Design review: a nanobody against a Salmonella fimbrial chaperone

The target is a periplasmic fimbrial chaperone from Salmonella enterica, possibly a single domain of it.

Target sequence: MDKTHPWQTKLTLTYQSDGVIFDNPTPFYLVISNAGSKENETASGFKNLLIAPREKVTSPIKGASLGSSPVVGYVDDYGGHRLLVFTCSGNTCKVNEEKTRDAEKKANK

The starting design is a 118-residue nanobody: QVQLVESGGGLVQPGGSLRLSCVASGFTGTFINSNWFRQAPGKEREFVAGVNLLGGRTYYADSVKGRFTVSRDDAKNTVYLQMNSLKPEDTGVYYCKRIDLETLEDLWGQGTQVTVSS

Folding the sequences together gives this model.
């Protein structure tokens, strides 16, 4: 069973005054189960997100609650609960694939 | 309370067929994944087959590809596992696991016994 993150790593976050935009540029649905400033932490007010293909969803959580290296949980195609670790530049955050691999190795222990 | 109930297990000879059903009762939402697992005595629970509601994609363990087919009937809130060309190594308790979109919690059924023996 393929356990890589081939398309979920395209998720981006944008911090705004009224929330955080979760942007899904892929042709697939994304199911976001958690968002926090580190592993095993949930930003206050976060609720699960279902993001349709090529669409964006604004969550009313604060960017300050996520910080500069947010960790996002998602449900993969196989029903597995997975993680994405981000690195932010300004108000925009992108998945850091190396940190994501490291975080998932740690969580599986 | 939401309950998953598996049915359709039983005793069958090698080469036979069974069709398992997993019905969700007390549930009015949407499942994002519906999976079948099995567990033989003394072994770990293993993935068998699943369907991803969000893309309609199906997934199979290598050991069952070409013999088992997973399908769903959304009107009945049911997922099925059609098992053909059954082998003694398919023996075990078959469990349904489904993930509720709203809570993202794993829901497990109680299991149904499948025994493949001469």
């Amino acid at each position: 069973m393929d356990k890589t993150h081939p398309w979920q790593t395209k998720l981006t976050l944008t911090y705004q005054s009224d929330g955080v935009i979760f942007d899904n540029p892929t042709p697939f649905y994304l199911v976001i189960s958690n968002a926090g400033s580190k592993e095993n932490e949930t930003a206050s007010g976060f609720k699960n997100l279902l993001i349709a293909p090529r669409e964006k969803v604004t969550s009313p959580i604060k960017g300050a609650s996520l910080g500069s290296s947010p960790v996002v949980g998602y449900v993969d195609d196989y029903g597995g609960h997975r993680l994405l670790v981000f690195t932010c530049s300004g108000n925009t955050c992108k998945v850091n694939e190396e940190k994501t691999r490291d975080a998932e190795k740690k969580a599986n222990k | 309370q939401v309950q998953l109930v598996e049915s359709g297990g039983g005793l069958v000879q090698p080469g036979g067929s069974l069709r398992l059903s997993c019905v969700a009762s007390g549930f009015t939402g949407t499942f994002i994944n519906s999976n079948w697992f099995r567990q033989a005595p003394g072994k770990e629970r293993e993935f068998v087959a699943g369907v991803n509601l969000l893309g309609g994609r199906t997934y199979y363990a290598d050991s069952v590809k070409g013999r088992f087919t997973v399908s769903r009937d959304d009107a009945k809130n049911t997922v099925y596992l059609q098992m053909n060309s059954l082998k003694p190594e398919d023996t075990g308790v078959y469990y349904c696991k489904r993930i509720d979109l709203e809570t993202l919690e794993d829901l497990w059924g109680q299991g149904t016994q499948v025994t493949v023996s001469s």

Numbering runs sequentially along each chain, without an antibody scheme. All structures and binding outcomes here are computed rather than measured, and may be mistaken.

In the starting design, CDR1 residues I32, N33 and N35 meet the target's V31, V75 and D77 to G79. CDR2 gathers N52, R57 and Y59 around target D77, with L54 against target Y29. CDR3 lies across the target's V31, S33, N48, L50, V75, G79 and H81, while framework residue F47 touches target M1. This design is the first lead, and every round makes one change to the current lead.

Round 1. The change is N to K at position 33 in CDR1, where asparagine hydrogen-bonds to the target's D77 backbone and rests on G79. Predicted binding worsens. No reliable pose emerges, so the cause is uncertain, but lysine may be too long for a site so near the target backbone.

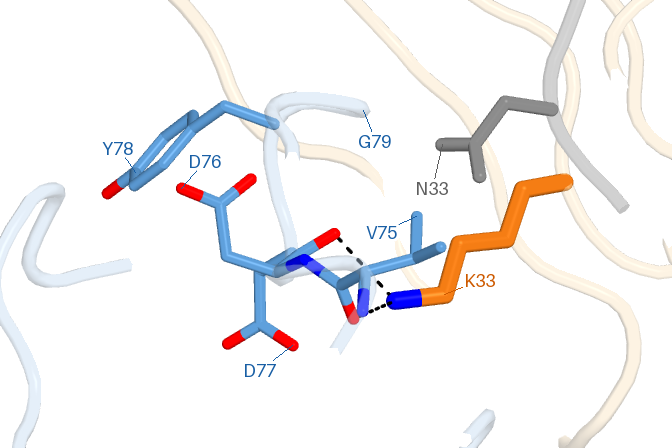
N to K at position 33 with target V75 to G79; close-ups show the old side chain in gray, the new in orange and target residues in blue. These views use one predicted model apiece and draw its polar contacts as dashes; the description keeps to bonds found in a majority of the models.

Round 2. L to P at position 54 replaces a CDR2 leucine lying against target Y29. It seems neutral for predicted binding. Proline only grazes Y29 and binder L104 leaves target V31, but binder L53 picks up target Y29 and L50, and binder N33 bonds to the target's D76 backbone. These gains may offset the losses; leucine stays.

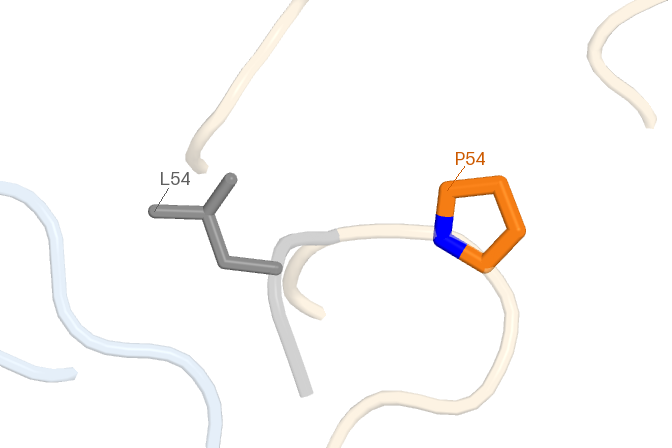
L to P at position 54, with the old binder laid onto the new pose and no target residue near enough to draw.

Round 3. In CDR3, L to Y at position 104 alters a residue touching target V31, S33, N48 and V75. The modelled binder becomes less sticky. Its placement is uncertain, and an aromatic ring may be more than this patch can accommodate.

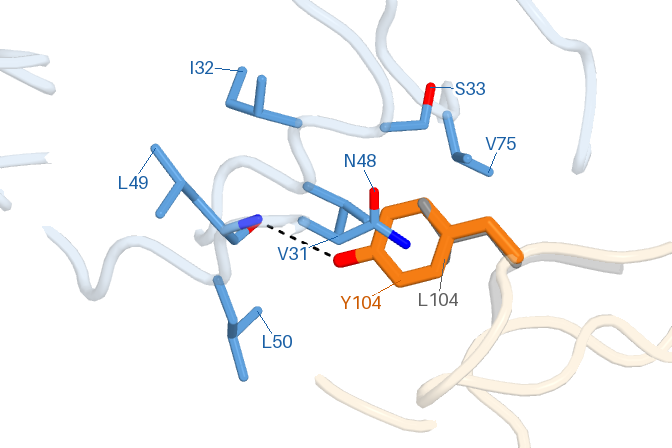
L to Y at position 104, with target residues including V31, S33, N48 and V75.

Round 4. R to Y at position 57 replaces the CDR2 arginine that forms a salt bridge with target D77. Predicted affinity moves upward. Tyrosine hydrogen-bonds to D77 and packs against both it and target F28, although binder Y59 loses its bond to D77. Aromatic packing plus a polar contact apparently outweighs the charge pair. Y57 joins the current lead.

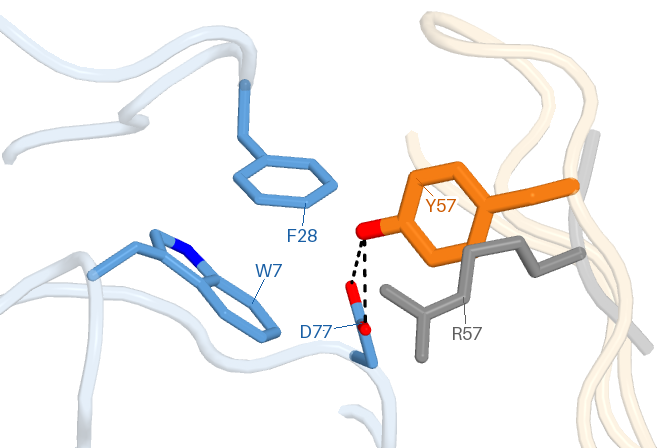
R to Y at position 57, with target W7, F28 and D77.

Round 5. Next is N to Y at position 52, a CDR2 residue that only brushes target D77 in the current lead. Computed binding worsens sharply. The complex has no dependable pose, possibly because the ring crowds the residues gathered around D77.

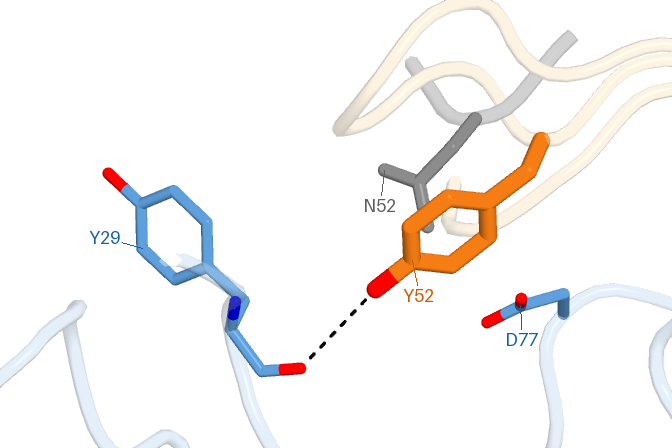
N to Y at position 52, with target Y29 and D77.

Round 6. L to V at position 54 shortens the side chain resting on target Y29. This seems to hurt predicted binding. Valine keeps Y29 and adds target L50, while the backbone of binder L101 bonds to target N48. The contacts do not explain the decline.

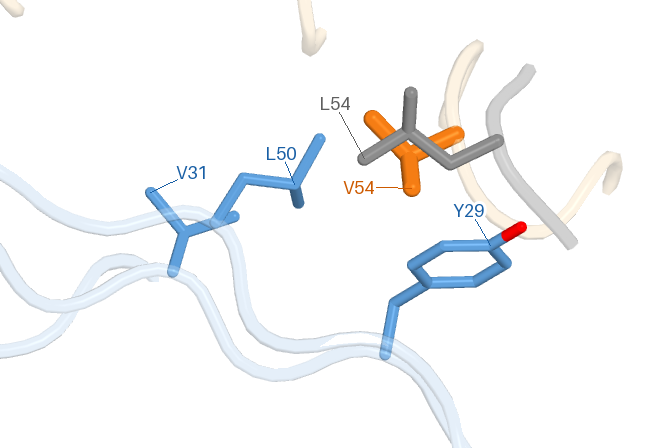
L to V at position 54, with target Y29, V31 and L50.

Round 7. L to T at position 104 replaces a leucine now touching target S33, N48 and V75. The binder is predicted to be stickier. Threonine keeps S33 and V75 and gives up N48. Given the tyrosine result, a small side chain probably suits this partly polar patch. T104 is carried forward.

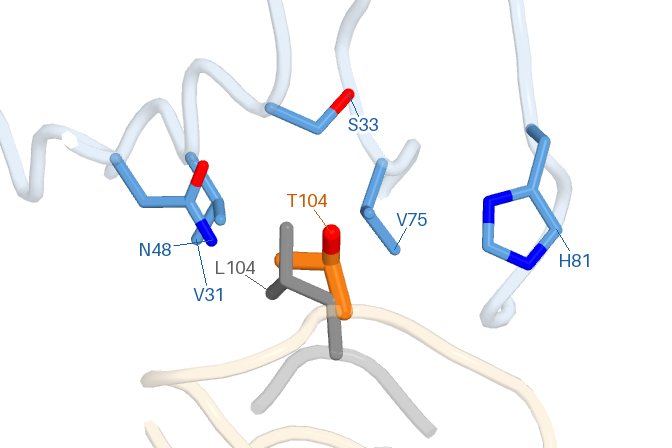
L to T at position 104, with target V31, S33, N48, V75 and H81.

Round 8. I to M at position 99 lengthens a CDR3 residue that sits on target G79. The predicted trend is downward. Methionine reaches target V75 and H81 instead, and H81 trades its hydrogen bond with binder D106 for one with the backbone of binder T104. The longer chain may disturb the loop's fit.

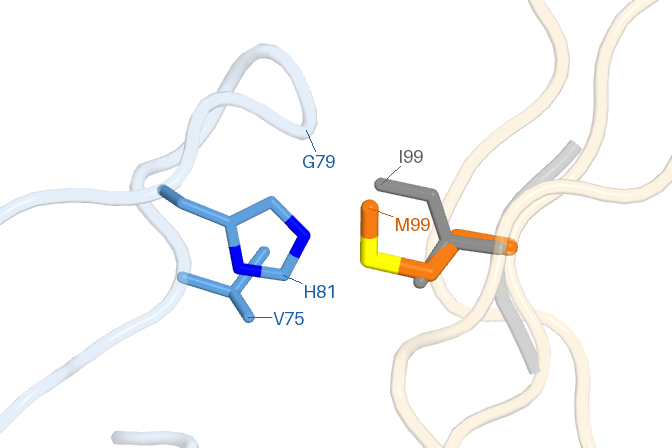
I to M at position 99, with target V75, G79 and H81.

Round 9. The change is Y to P at position 59, where the CDR2 tyrosine packs against target Y78. Modelled binding falls steeply. Proline still touches Y78, and binder F47 and L53 gain packing, but binder Y57 loses its bond to target D77 and binder L101 leaves target V31. Proline may distort the support for neighbouring contacts.

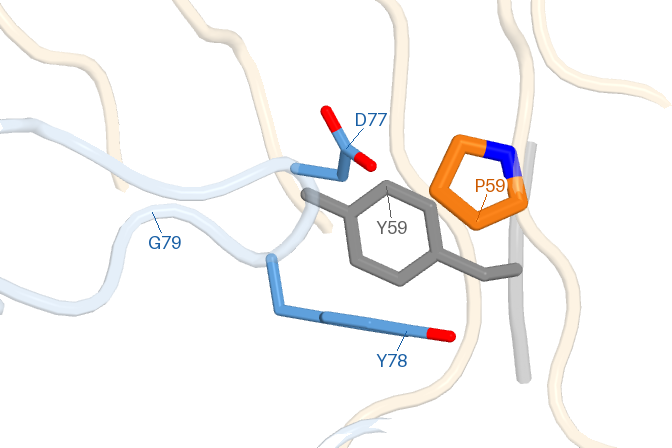
Y to P at position 59, with target D77, Y78 and G79.

Round 10. N to V at position 52 removes an amide that, in the current lead, bonds to the target's D77 backbone. This seems to hurt predicted binding badly. Valine makes no lasting contact, binder Y57 lets go of D77 and binder L101 leaves target V31, despite new contacts from binder F47, L54 and Y59. Taken with the tyrosine result, the site appears to need a compact polar residue.

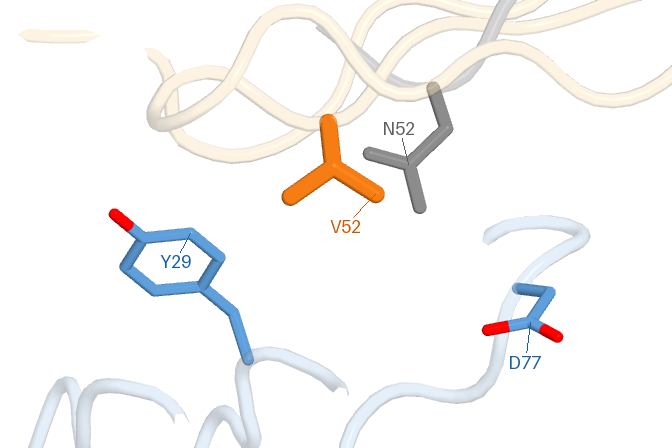
N to V at position 52, with target Y29 and D77.

Round 11. Y to K at position 59 puts a flexible, charged chain in place of the ring against target Y78. The modelled binder is far less sticky. Lysine touches and hydrogen-bonds to Y78, yet binder N52 loses the target's D77 backbone and binder L101 loses target V31. As with proline, merely reaching Y78 seems no substitute for the ring.

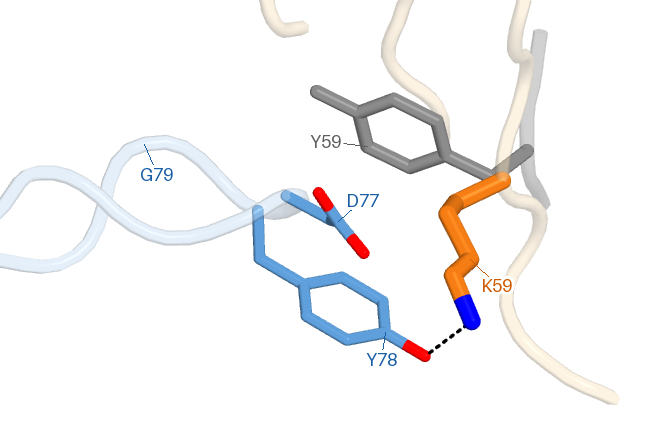
Y to K at position 59, with target D77, Y78 and G79.

Round 12. N to F at position 33 replaces the asparagine that bonds to the target's D77 backbone and lies on G79. Predicted affinity goes sharply downward. No trustworthy pose results; phenylalanine is bulky and its ring cannot supply that hydrogen bond, either of which could matter.

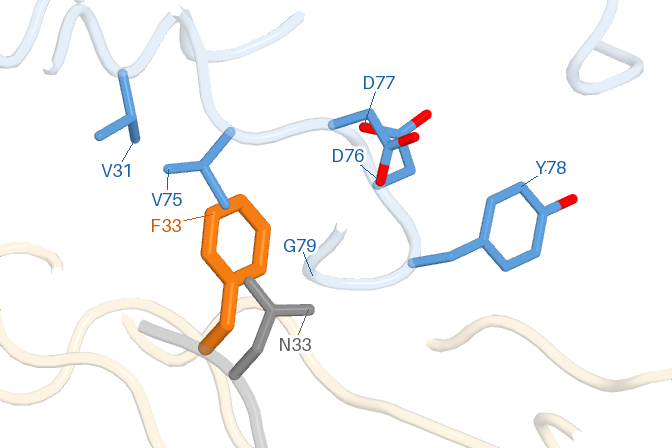
N to F at position 33, with target V31 and V75 to G79.

Round 13. In CDR3, L to P at position 101 changes the residue covering target V31 and L50. Computed binding worsens greatly. Proline leaves both and scarcely reaches target N48. Lost hydrophobic packing is a likely cause, perhaps along with a stiffer loop.

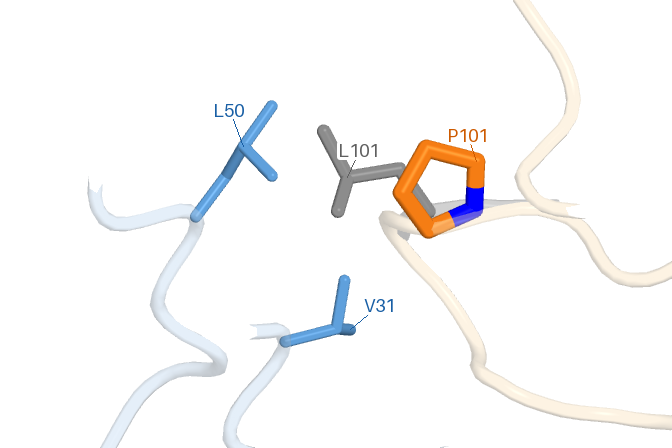
L to P at position 101, with target V31 and L50.

Round 14. I to V at position 99 trims one carbon from the side chain on target G79. This seems to help predicted binding greatly. Valine touches target V75 as well as G79. Binder N33 adds a bond to the target's D76 backbone, and binder N35 shifts its backbone bond from target Y78 to D77 while packing on Y78; binder N52 loses its backbone bond. In contrast to methionine, the shorter chain may let the surfaces settle closer. V99 enters the current lead.

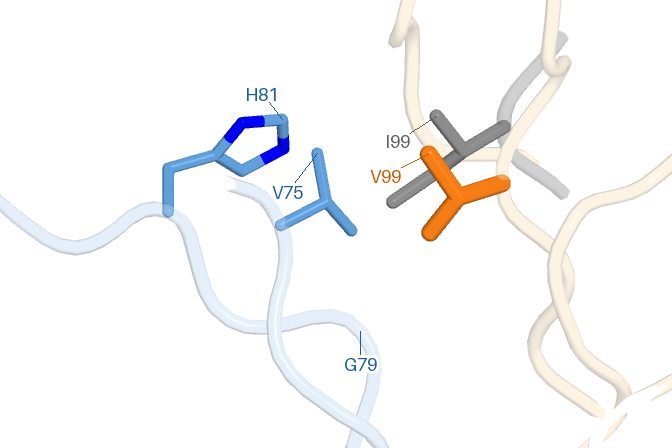
I to V at position 99, with target V75, G79 and H81.

Round 15. N to T at position 33 replaces an amide now bonded to the backbone of target D76 and D77. The binder is expected to be much less sticky. Threonine packs against target D77 and G79 without those bonds, and binder N35 and Y57 lose their bonds to D77, though binder Y59 gains one. Since a small polar replacement also fares poorly, the amide itself probably matters.

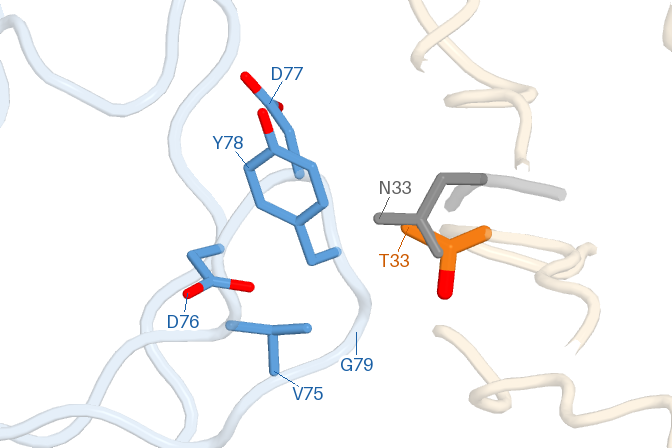
N to T at position 33, with target V75 to G79.

Round 16. Y to G at position 57 removes the ring that packs against target F28 and D77 and bonds to D77. The predicted direction is steeply downward. Glycine holds no steady contact, and binder N33, N35 and Y59 lose bonds to the D77 backbone, with only some replacements forming. The tyrosine appears to steady the wider network.

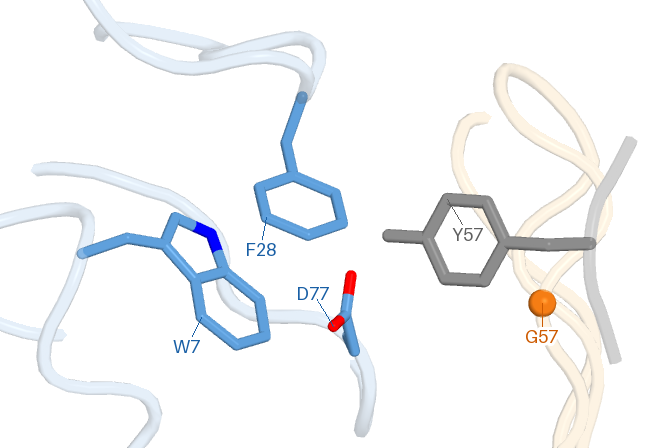
Y to G at position 57, with target W7, F28 and D77.

Round 17. The change is L to H at position 54, where leucine still rests on target Y29. Modelled binding worsens markedly. No convincing pose is found. A polar ring may suit this hydrophobic spot poorly, though that cannot explain why proline is tolerated and valine is not.

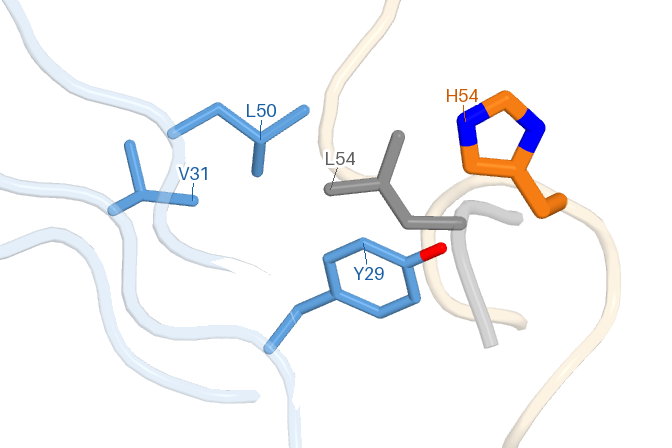
L to H at position 54, with target Y29, V31 and L50.

Round 18. T to S at position 104 takes a methyl group from the residue touching target S33 and V75. Predicted binding seems unaffected. Serine exchanges that packing for a hydrogen bond to target N48, which also bonds to the backbone of binder L101. Either small hydroxyl side chain appears to fit; threonine stays.

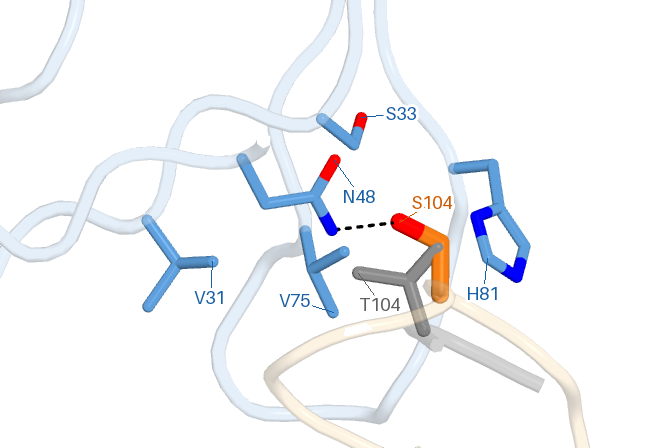
T to S at position 104, with target V31, S33, N48, V75 and H81.

Round 19. E to D at position 102 shortens a CDR3 residue whose backbone bonds to target N48. The modelled binder is about as sticky as before. Aspartate keeps the bond, which presumably depends little on side-chain length. Glutamate stays.

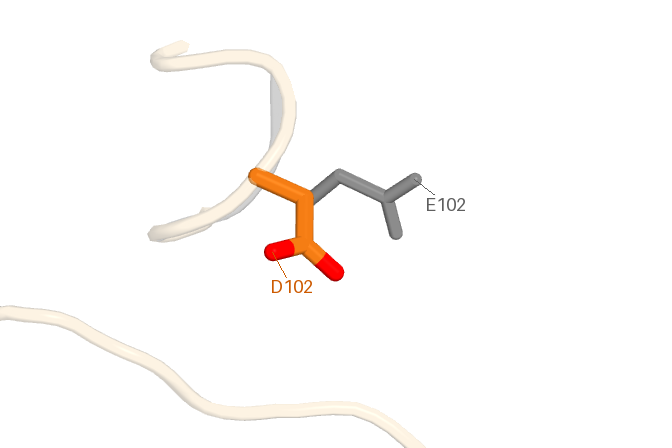
E to D at position 102, with no target residue close enough to be shown.

The best design is the lead from round 14, combining R to Y at position 57, L to T at position 104 and I to V at position 99. It is predicted to bind far better than the start, with a confidently modelled interface.

Final sequence: QVQLVESGGGLVQPGGSLRLSCVASGFTGTFINSNWFRQAPGKEREFVAGVNLLGGYTYYADSVKGRFTVSRDDAKNTVYLQMNSLKPEDTGVYYCKRVDLETTEDLWGQGTQVTVSS

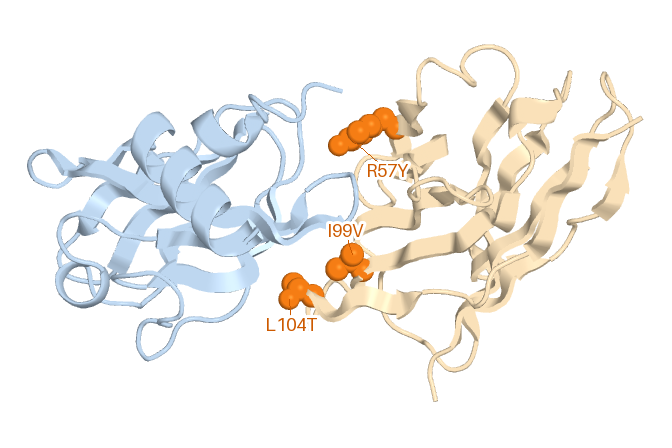
The whole final complex, with the target in pale blue, the binder in pale orange and the side chains that differ from the start as orange spheres.

The predictions favor a binder built around the target's D76 to G79 stretch, especially D77. They favor asparagine at binder positions 33 and 52 for compact hydrogen bonding, and tyrosine at 57 and 59, with Y57 spanning target F28 and D77. Binder N35 and K97 also bond to this stretch of backbone, though neither is varied here.

On the neighbouring surface, the predictions favor leucine at binder position 101 over target V31 and L50, and keeping leucine at 54 against target Y29, where proline does about as well. Small residues do best nearby: valine at 99 against target V75 and G79, and threonine or serine at 104. Position 102 accepts either acidic residue.

The changes to avoid, on these predictions, are longer or bulkier side chains at 33, 52, 99 and 104, loss of the amides at 33 and 52, removal of the rings at 57 and 59, valine or histidine at 54, and proline at 101.